Our target is a bacterial toxin of the BrnT family. The site we are looking at combines its C-terminal helix with the neighboring strands and loops, and the binder is a helical miniprotein of 93 residues.

Here is the target: MYNKLRIVFDPEKDKQNQIKHQGVSLIEAVDFDWCEAVYIKDKRRDYGEHRVIAFGILNNRLFVVVFVDRENERRVISLRKANFREVKRYAQT

And here is the starting binder: DKHLERMLKEIEEFLKANPELAARMSERAIEYVKNYVKYALKAAKAGGEEGEKYKKIAEEYFQKAMNSSKSARRFTLPMQVLLEEEIKELLAQ

Folding the sequences together gives this model.
Amino acid sequence: MYNKLRIVFDPEKDKQNQIKHQGVSLIEAVDFDWCEAVYIKDKRRDYGEHRVIAFGILNNRLFVVVFVDRENERRVISLRKANFREVKRYAQT
Amino acid sequence: DKHLERMLKEIEEFLKANPELAARMSERAIEYVKNYVKYALKAAKAGGEEGEKYKKIAEEYFQKAMNSSKSARRFTLPMQVLLEEEIKELLAQ
């Protein structure tokens, strides 16, 4: 990937993310390793949009990002540390 | 100490449960993870200035493990999460 995607987010979602996830701000997704991340479609609910889940490195740790892409922007919805089950799955394939 | 013994057992069991990953790991990379765990536990026990010294050593071994190979990274990340839980238990005593 030669072009940097423009990371965007809703300030209210960012506020909620920081409350829910130990102060993690959505702006930190700028430093997430999108290039080496593992991507899956988020089918947990019908969100009315094509949400994607990414597992990748941020600050020397595995993180989970939920986002929606449009044209040249990536809208980040949530960002949190991966739990042990997720890290273990990441390690296995 | 019992905390180190538990972590070394978790390392051994993870490698046994993930033979393809283990086959791609060098003995050196495994030793980096073991030393990371050892010095991180020493840091948590010591605290203060001595604890910061051990923490720096642990961080060096963590980086060595993470930079060894993709397989080493995939092994190191689950151990990081387990180690954090072990440290929480140690500090709660």

The target's helix presents F84, V87, K88, Y90, A91 and Q92, with T93 ending the chain. Alongside lie its strand residues I57, R61 and L62, and N60 in a loop.

Every structure and outcome here is computed, with no measured affinity behind it. Each mutant is made from the best design so far, which we call the working design, and is compared with it. Substitutions are always in the binder.

## Mutant 1: P78->R

We begin in helix 5, where P78 rests against the target's V87. With arginine there, the mutant is far less likely to bind, by the model. No reliable complex emerges to inspect, but a long, charged side chain probably fits poorly against this nonpolar patch.

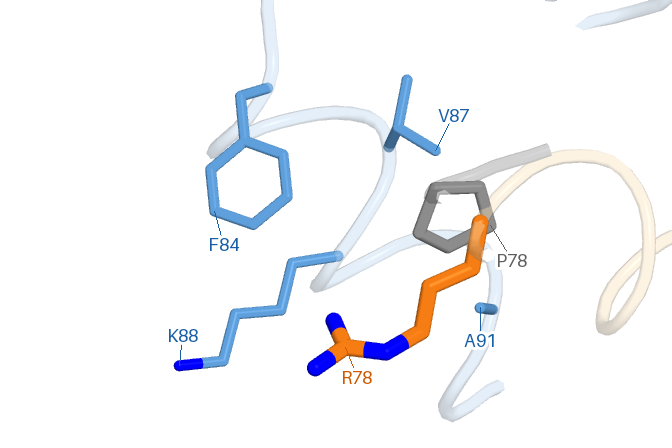
P78->R near target F84, V87, K88 and A91, with the old side chain gray, the new one orange and target residues blue. Each close-up shows one of several predicted models, with close polar atoms joined by dashes; the text goes by what most predictions agree on, which may be fewer bonds.

## Mutant 2: E84->G

Farther along helix 5, E84 forms a salt bridge with target R61. Glycine leaves predicted binding about the same, so we keep the starting design. The bridge disappears, while binder R74 gains a hydrogen bond to the backbone of target T93. Either the bridge contributes little or the new bond offsets its loss.

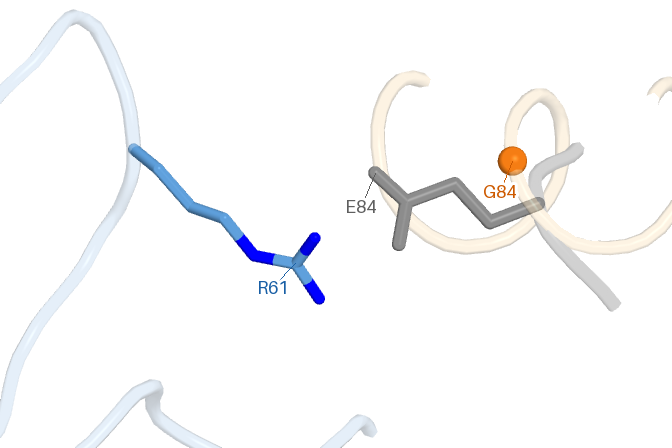
E84->G beside target R61.

## Mutant 3: P78->A

Now the proline against target V87 becomes alanine. This mutant is predicted to bind more tightly and becomes the working design.

A78 only grazes target F84, V87 and A91. Elsewhere, binder R73 meets target I57 and binder R74 hydrogen-bonds to the backbone of target T93, while binder Q63 and L77 let go of target N60 and Y90, respectively. Alanine is small and favors helices, so it may let helix 5 settle where arginine would crowd it.

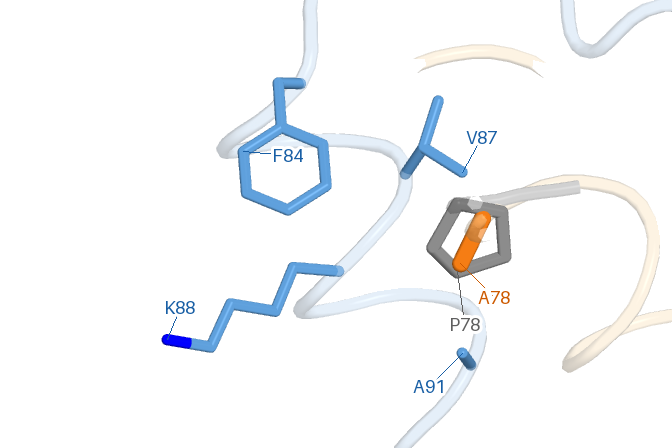
P78->A near target F84, V87, K88 and A91.

## Mutant 4: E84->Y

Here tyrosine replaces the glutamate paired with target R61. Predicted binding is weaker, and we leave it behind. The ring lies against R61 without pairing with its charge. Since glycine is tolerated, albeit before the change at 78, bulk seems a likelier cause than the missing bridge alone.

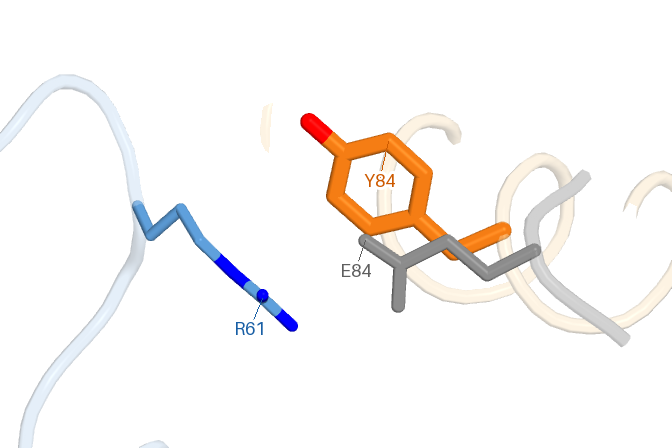
E84->Y beside target R61.

## Mutant 5: F62->T, K70->S, E84->D

F62 in helix 4 touches target N60, while K70 and E84 in helix 5 form salt bridges with target E36 and R61. Changing all three makes binding much less likely, by the model, and none is kept. There is no dependable structure, and we cannot separate the loss of the ring from the loss of lysine's charge or the shortening of the acid.

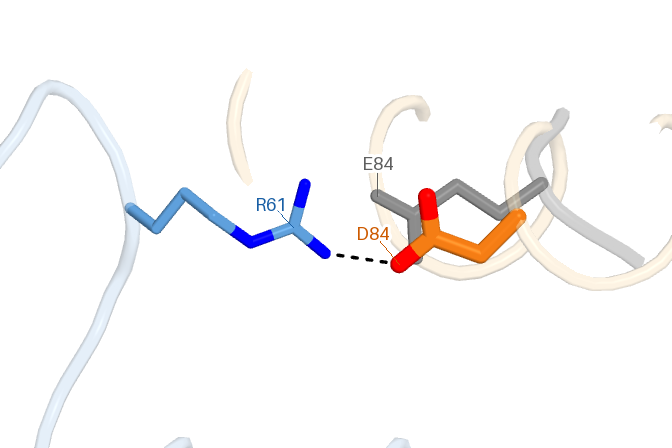
E84->D beside target R61.

## Mutant 6: V81->T

V81, in helix 5, nestles against target F84 and V87. The threonine mutant is predicted to bind more weakly, so valine stays. T81 keeps F84 but loses V87, while binder N18 adds contact with target Q92. Threonine is shaped like valine but swaps a methyl for a hydroxyl, which suggests that this spot prefers a wholly nonpolar side chain.

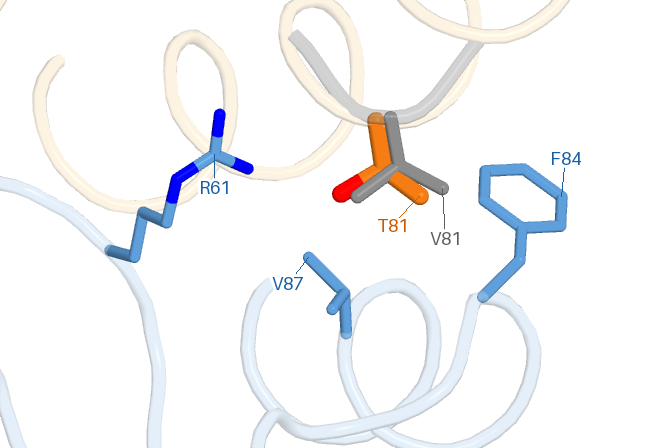
V81->T near target R61, F84 and V87.

## Mutant 7: F14->E

Over in helix 1, F14 lies against target K88 and A91. Glutamate weakens predicted binding and is dropped. E14 forms a salt bridge with K88 but leaves A91. Other contacts shift too: binder R73 pairs with target D33, while binder N18 and K70 lose their bonds to target Q92 and E36. Apparently a charge pair does not repay the loss of the ring's packing.

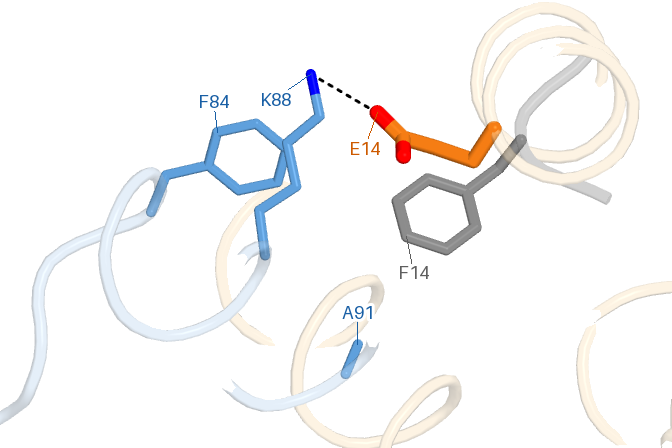
F14->E near target F84, K88 and A91.

## Mutant 8: R73->Y

R73, in helix 5, leans on target I57. The model makes the tyrosine mutant far less likely to bind, so arginine remains. Without a trustworthy complex we can only guess that a rigid ring cannot follow the path of arginine's flexible chain, or that the charge matters.

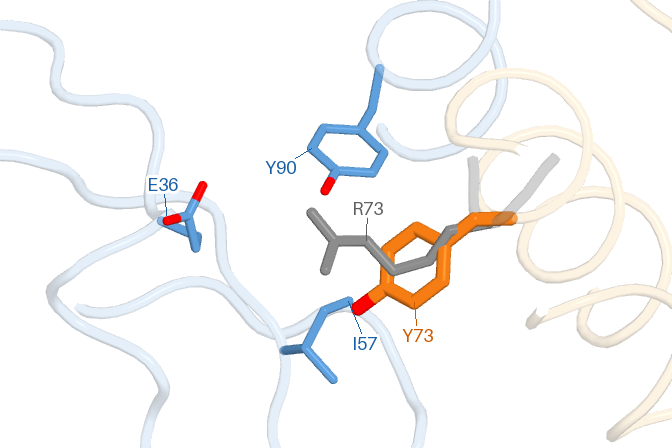
R73->Y near target E36, I57 and Y90.

## Mutant 9: F14->Y

This substitution adds a hydroxyl to the ring that touches target K88 and A91. The mutant is predicted to bind more weakly and is set aside. Y14 keeps A91 and hydrogen-bonds to the backbone of K88, and binder Q63 regains its bond to target N60. These contacts do not explain the decline, though taking a hydroxyl out of water may cost more than its bond returns.

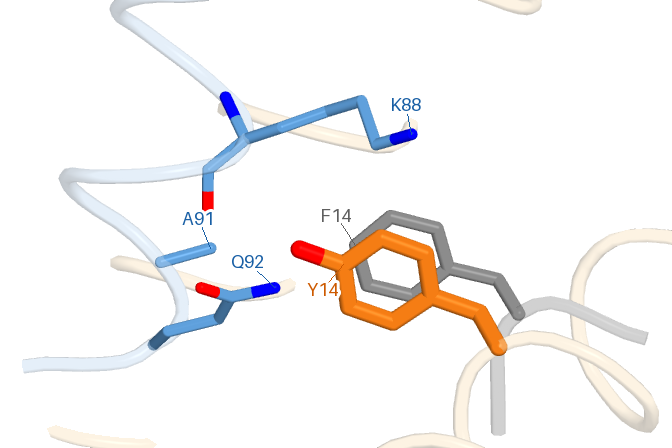
F14->Y near target K88, A91 and Q92.

## Mutant 10: R74->E

R74 reaches from helix 5 across target Y90 and A91 and hydrogen-bonds with T93, including its backbone. With the charge reversed, binding is much less likely, by the model, and we keep arginine. No credible bound arrangement appears. Glutamate is shorter, cannot donate those hydrogen bonds, and may be repelled by the target's terminal carboxylate.

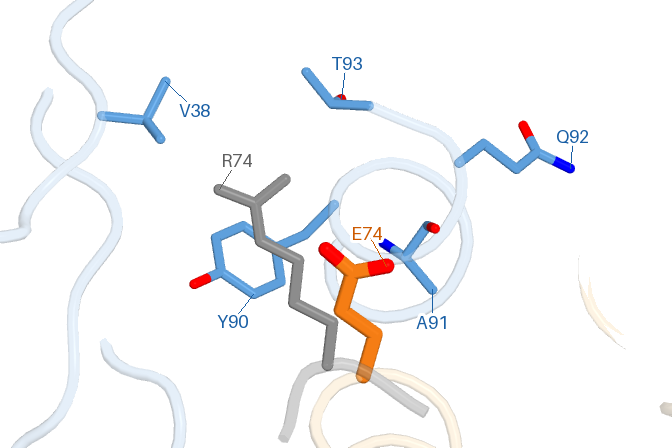
R74->E near target V38, Y90, A91, Q92 and T93.

## Mutant 11: M66->F, L82->A, E84->D

M66 in helix 4 just brushes target I57 and N60. In helix 5, L82 touches target F84, and E84 pairs with target R61. The triple mutant is predicted to bind more tightly, and all three substitutions enter the working design.

F66 now sits against I57 and N60, while binder A82 and D84 retain their partners. Binder E10, A78 and Q80 gain packing with target F84, V87 and R61, respectively, though binder K70 loses its salt bridge. Fuller coverage of the strand by the new ring is a plausible reason, but no mutant isolates it.

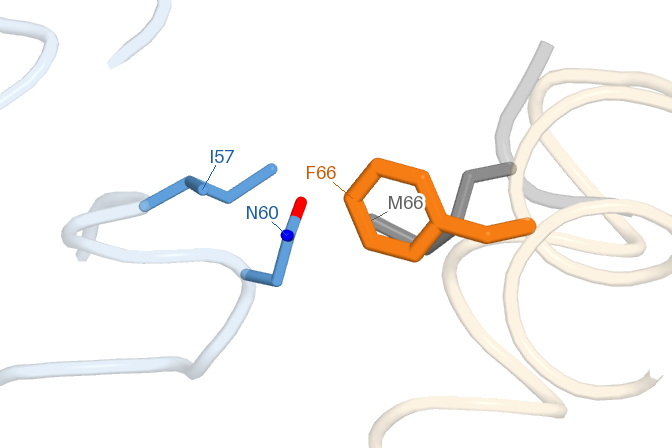
M66->F beside target I57 and N60.

## Mutant 12: E5->K

E5, early in helix 1, has no lasting contact with the target. Lysine leaves predicted binding essentially unchanged and is not adopted. It finds no partner either, so the charge here seems to matter little.

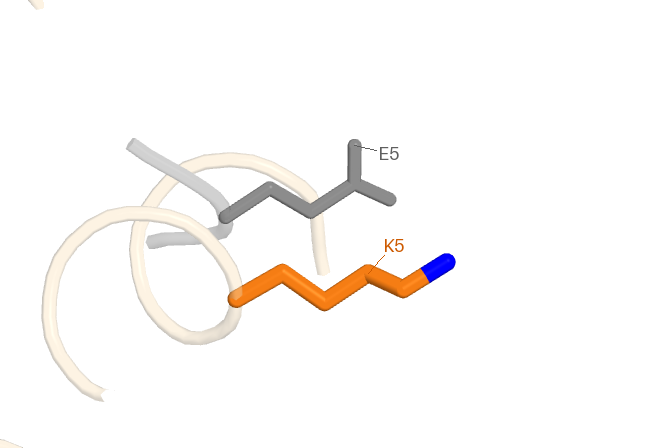
E5->K, with no target residue near enough to draw.

## Mutant 13: L21->I, Q63->H, D84->E

L21 in helix 2 touches target A91, Q63 in helix 4 skims target N60, and D84 pairs with target R61. This combination is predicted to bind far more weakly and is discarded.

I21 contacts target Q92 instead, while H63 and E84 behave like their predecessors. Binder F14 and V81 lose target A91 and N83, respectively. Isoleucine's branch near the backbone may disturb packing around A91, but any of the three could contribute.

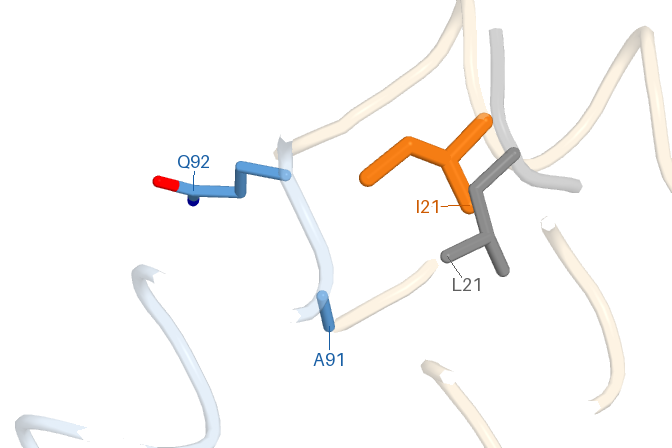
L21->I near target A91 and Q92.

## Mutant 14: N18->L

N18, in the loop after helix 1, hydrogen-bonds to target Q92. With leucine, predicted binding is tighter, and we have a new working design. L18 lies against Q92, and binder F14 picks up target F84 as binder E10 releases it. An exposed hydrogen bond competes with water, so nonpolar packing may be worth more here.

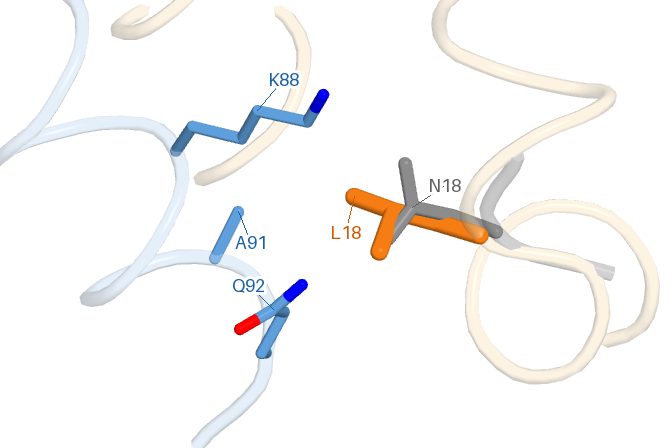
N18->L near target K88, A91 and Q92.

## Mutant 15: E5->K, Y36->W, K64->L

These positions lie in helices 1, 3 and 4, and none holds a steady contact with the target. The mutant is predicted to bind more weakly, so the working design stands. The new side chains also stay off the target, yet binder L21 loses target A91, suggesting an indirect effect through the binder's fold.

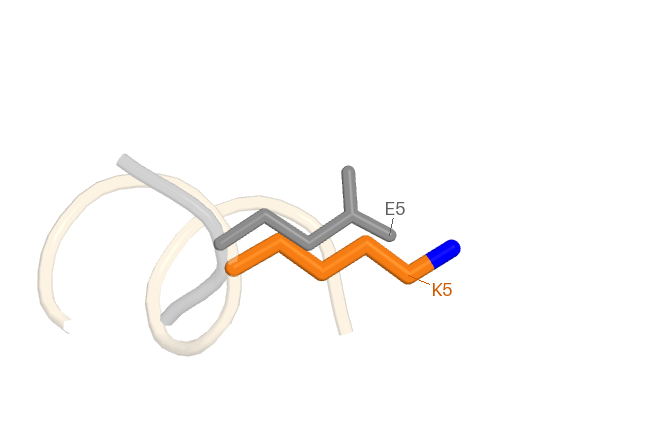
E5->K, with no target residue within drawing range.

## Mutant 16: Y36->W

Now Y36, which has no regular target partner, changes alone. Predicted binding is again weaker, and tyrosine stays. W36 makes no steady contact either, so the interface offers no explanation. The larger ring may disturb the binder's own packing, and could account for the previous result.

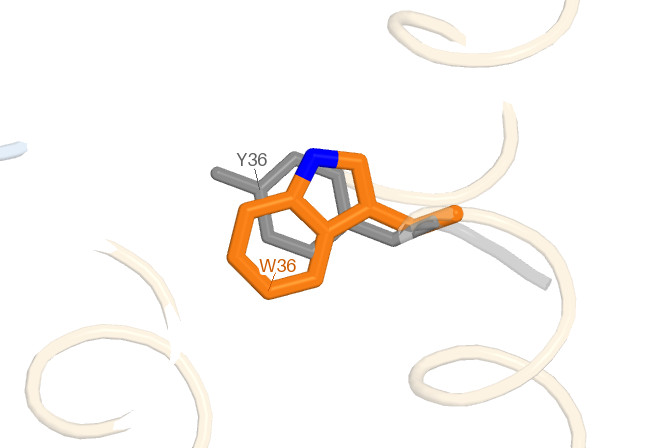
Y36->W, with no target residue close enough to show.

## Mutant 17: F62->K, Q80->N, D84->K

F62 touches target N60. In helix 5, Q80 hydrogen-bonds to that residue's backbone and lies along target R61, the partner of D84. By the model, this mutant is far less likely to bind, and we drop it.

Its placement is too uncertain to read contacts from. Lysine at 84 may repel R61, asparagine may fall short of the backbone, and the ring at 62 is gone, but we cannot apportion the effect.

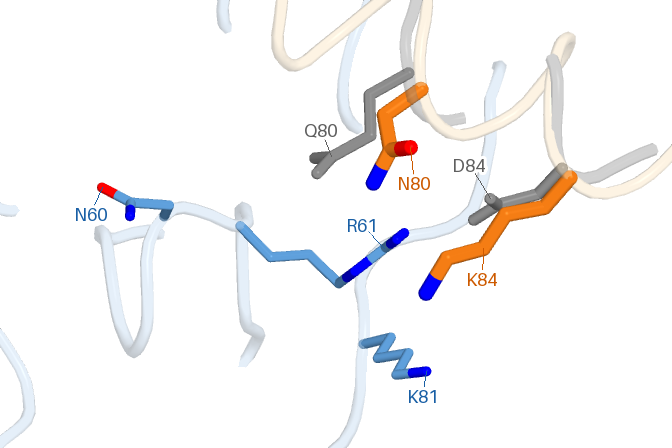
Q80->N and D84->K, overlaid on the working design's pose, near target N60, R61 and K81.

## Mutant 18: F14->Q

In the working design, F14 now spans target F84, K88 and A91. The glutamine mutant is predicted to bind much more weakly, so phenylalanine remains. Q14 holds only K88. Together with glutamate and tyrosine, this points to a preference for a ring with no polar group.

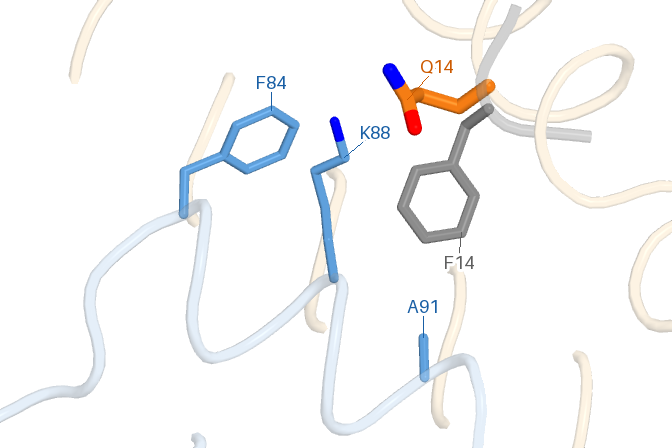
F14->Q near target F84, K88 and A91.

## Mutant 19: L18->F, R74->M, L77->I

L18 touches target Q92, R74 engages target Y90, A91 and T93, and L77 in helix 5 covers target I57 and R61. With all three replaced, predicted binding is far weaker, and none is carried forward.

F18 meets target K88 and Q92, and I77 trades R61 for target V87. M74 still lies across Y90 and A91 but makes no hydrogen bonds to T93. Binder F14 loses target F84 and A91, and binder A78 loses V87. The missing bonds fit the result with glutamate at 74, although the disturbed packing could matter as much.

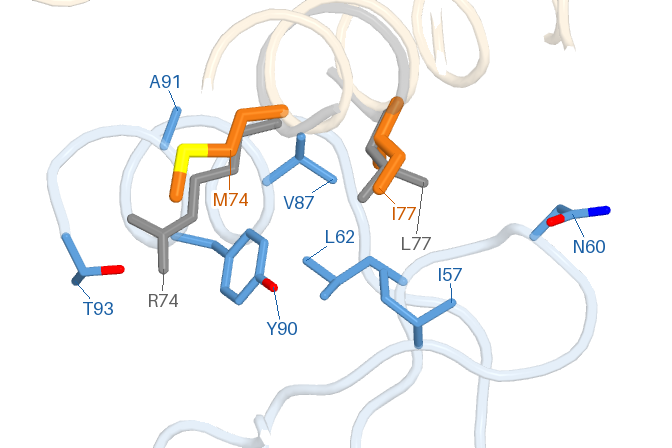
L77->I and R74->M near target I57, N60, L62, V87, Y90, A91 and T93.

## What this target wants

The best design is mutant 14, which is predicted to bind far more tightly than the start. It carries N18->L, M66->F, P78->A, L82->A and E84->D.

Here is its sequence: DKHLERMLKEIEEFLKALPELAARMSERAIEYVKNYVKYALKAAKAGGEEGEKYKKIAEEYFQKAFNSSKSARRFTLAMQVALDEEIKELLAQ

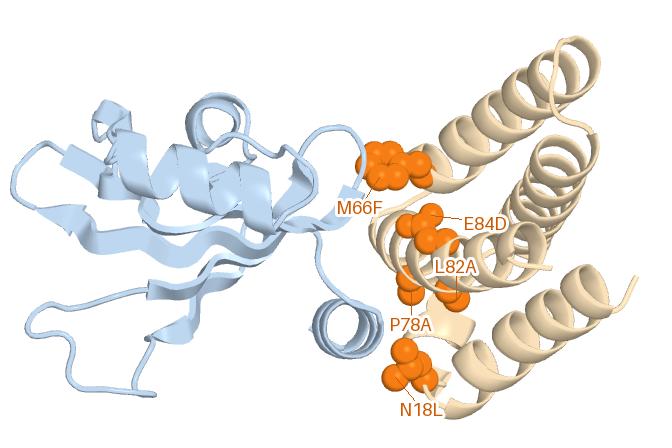
The final complex, with the target pale blue, the binder pale orange and side chains that differ from the start as orange spheres.

Against the target's helix, the predictions favor a closely fitted nonpolar surface. On the binder, that means phenylalanine at 14, leucine at 18, a small alanine at 78 and valine at 81, together covering target F84, V87, K88, A91 and Q92. They also favor arginine at 73, against target I57, and at 74, where it hydrogen-bonds to target T93.

The other interface positions are less well established. Binder L21 and A82 extend the helix contact, while binder F62, F66, L77 and Q80 cover target I57, N60 and R61, but each changes only in combination. An acid at binder position 84 suits R61, although the glycine result suggests that the bridge is dispensable.

The predictions argue against polar groups at binder positions 14 and 81, a long charged side chain at 78, an acid at 74, tyrosine at 73 or 84, and tryptophan at 36, even though that position lies off the interface. Along the target's helix, they favor preserving nonpolar packing over trading it for an extra hydrogen bond or salt bridge.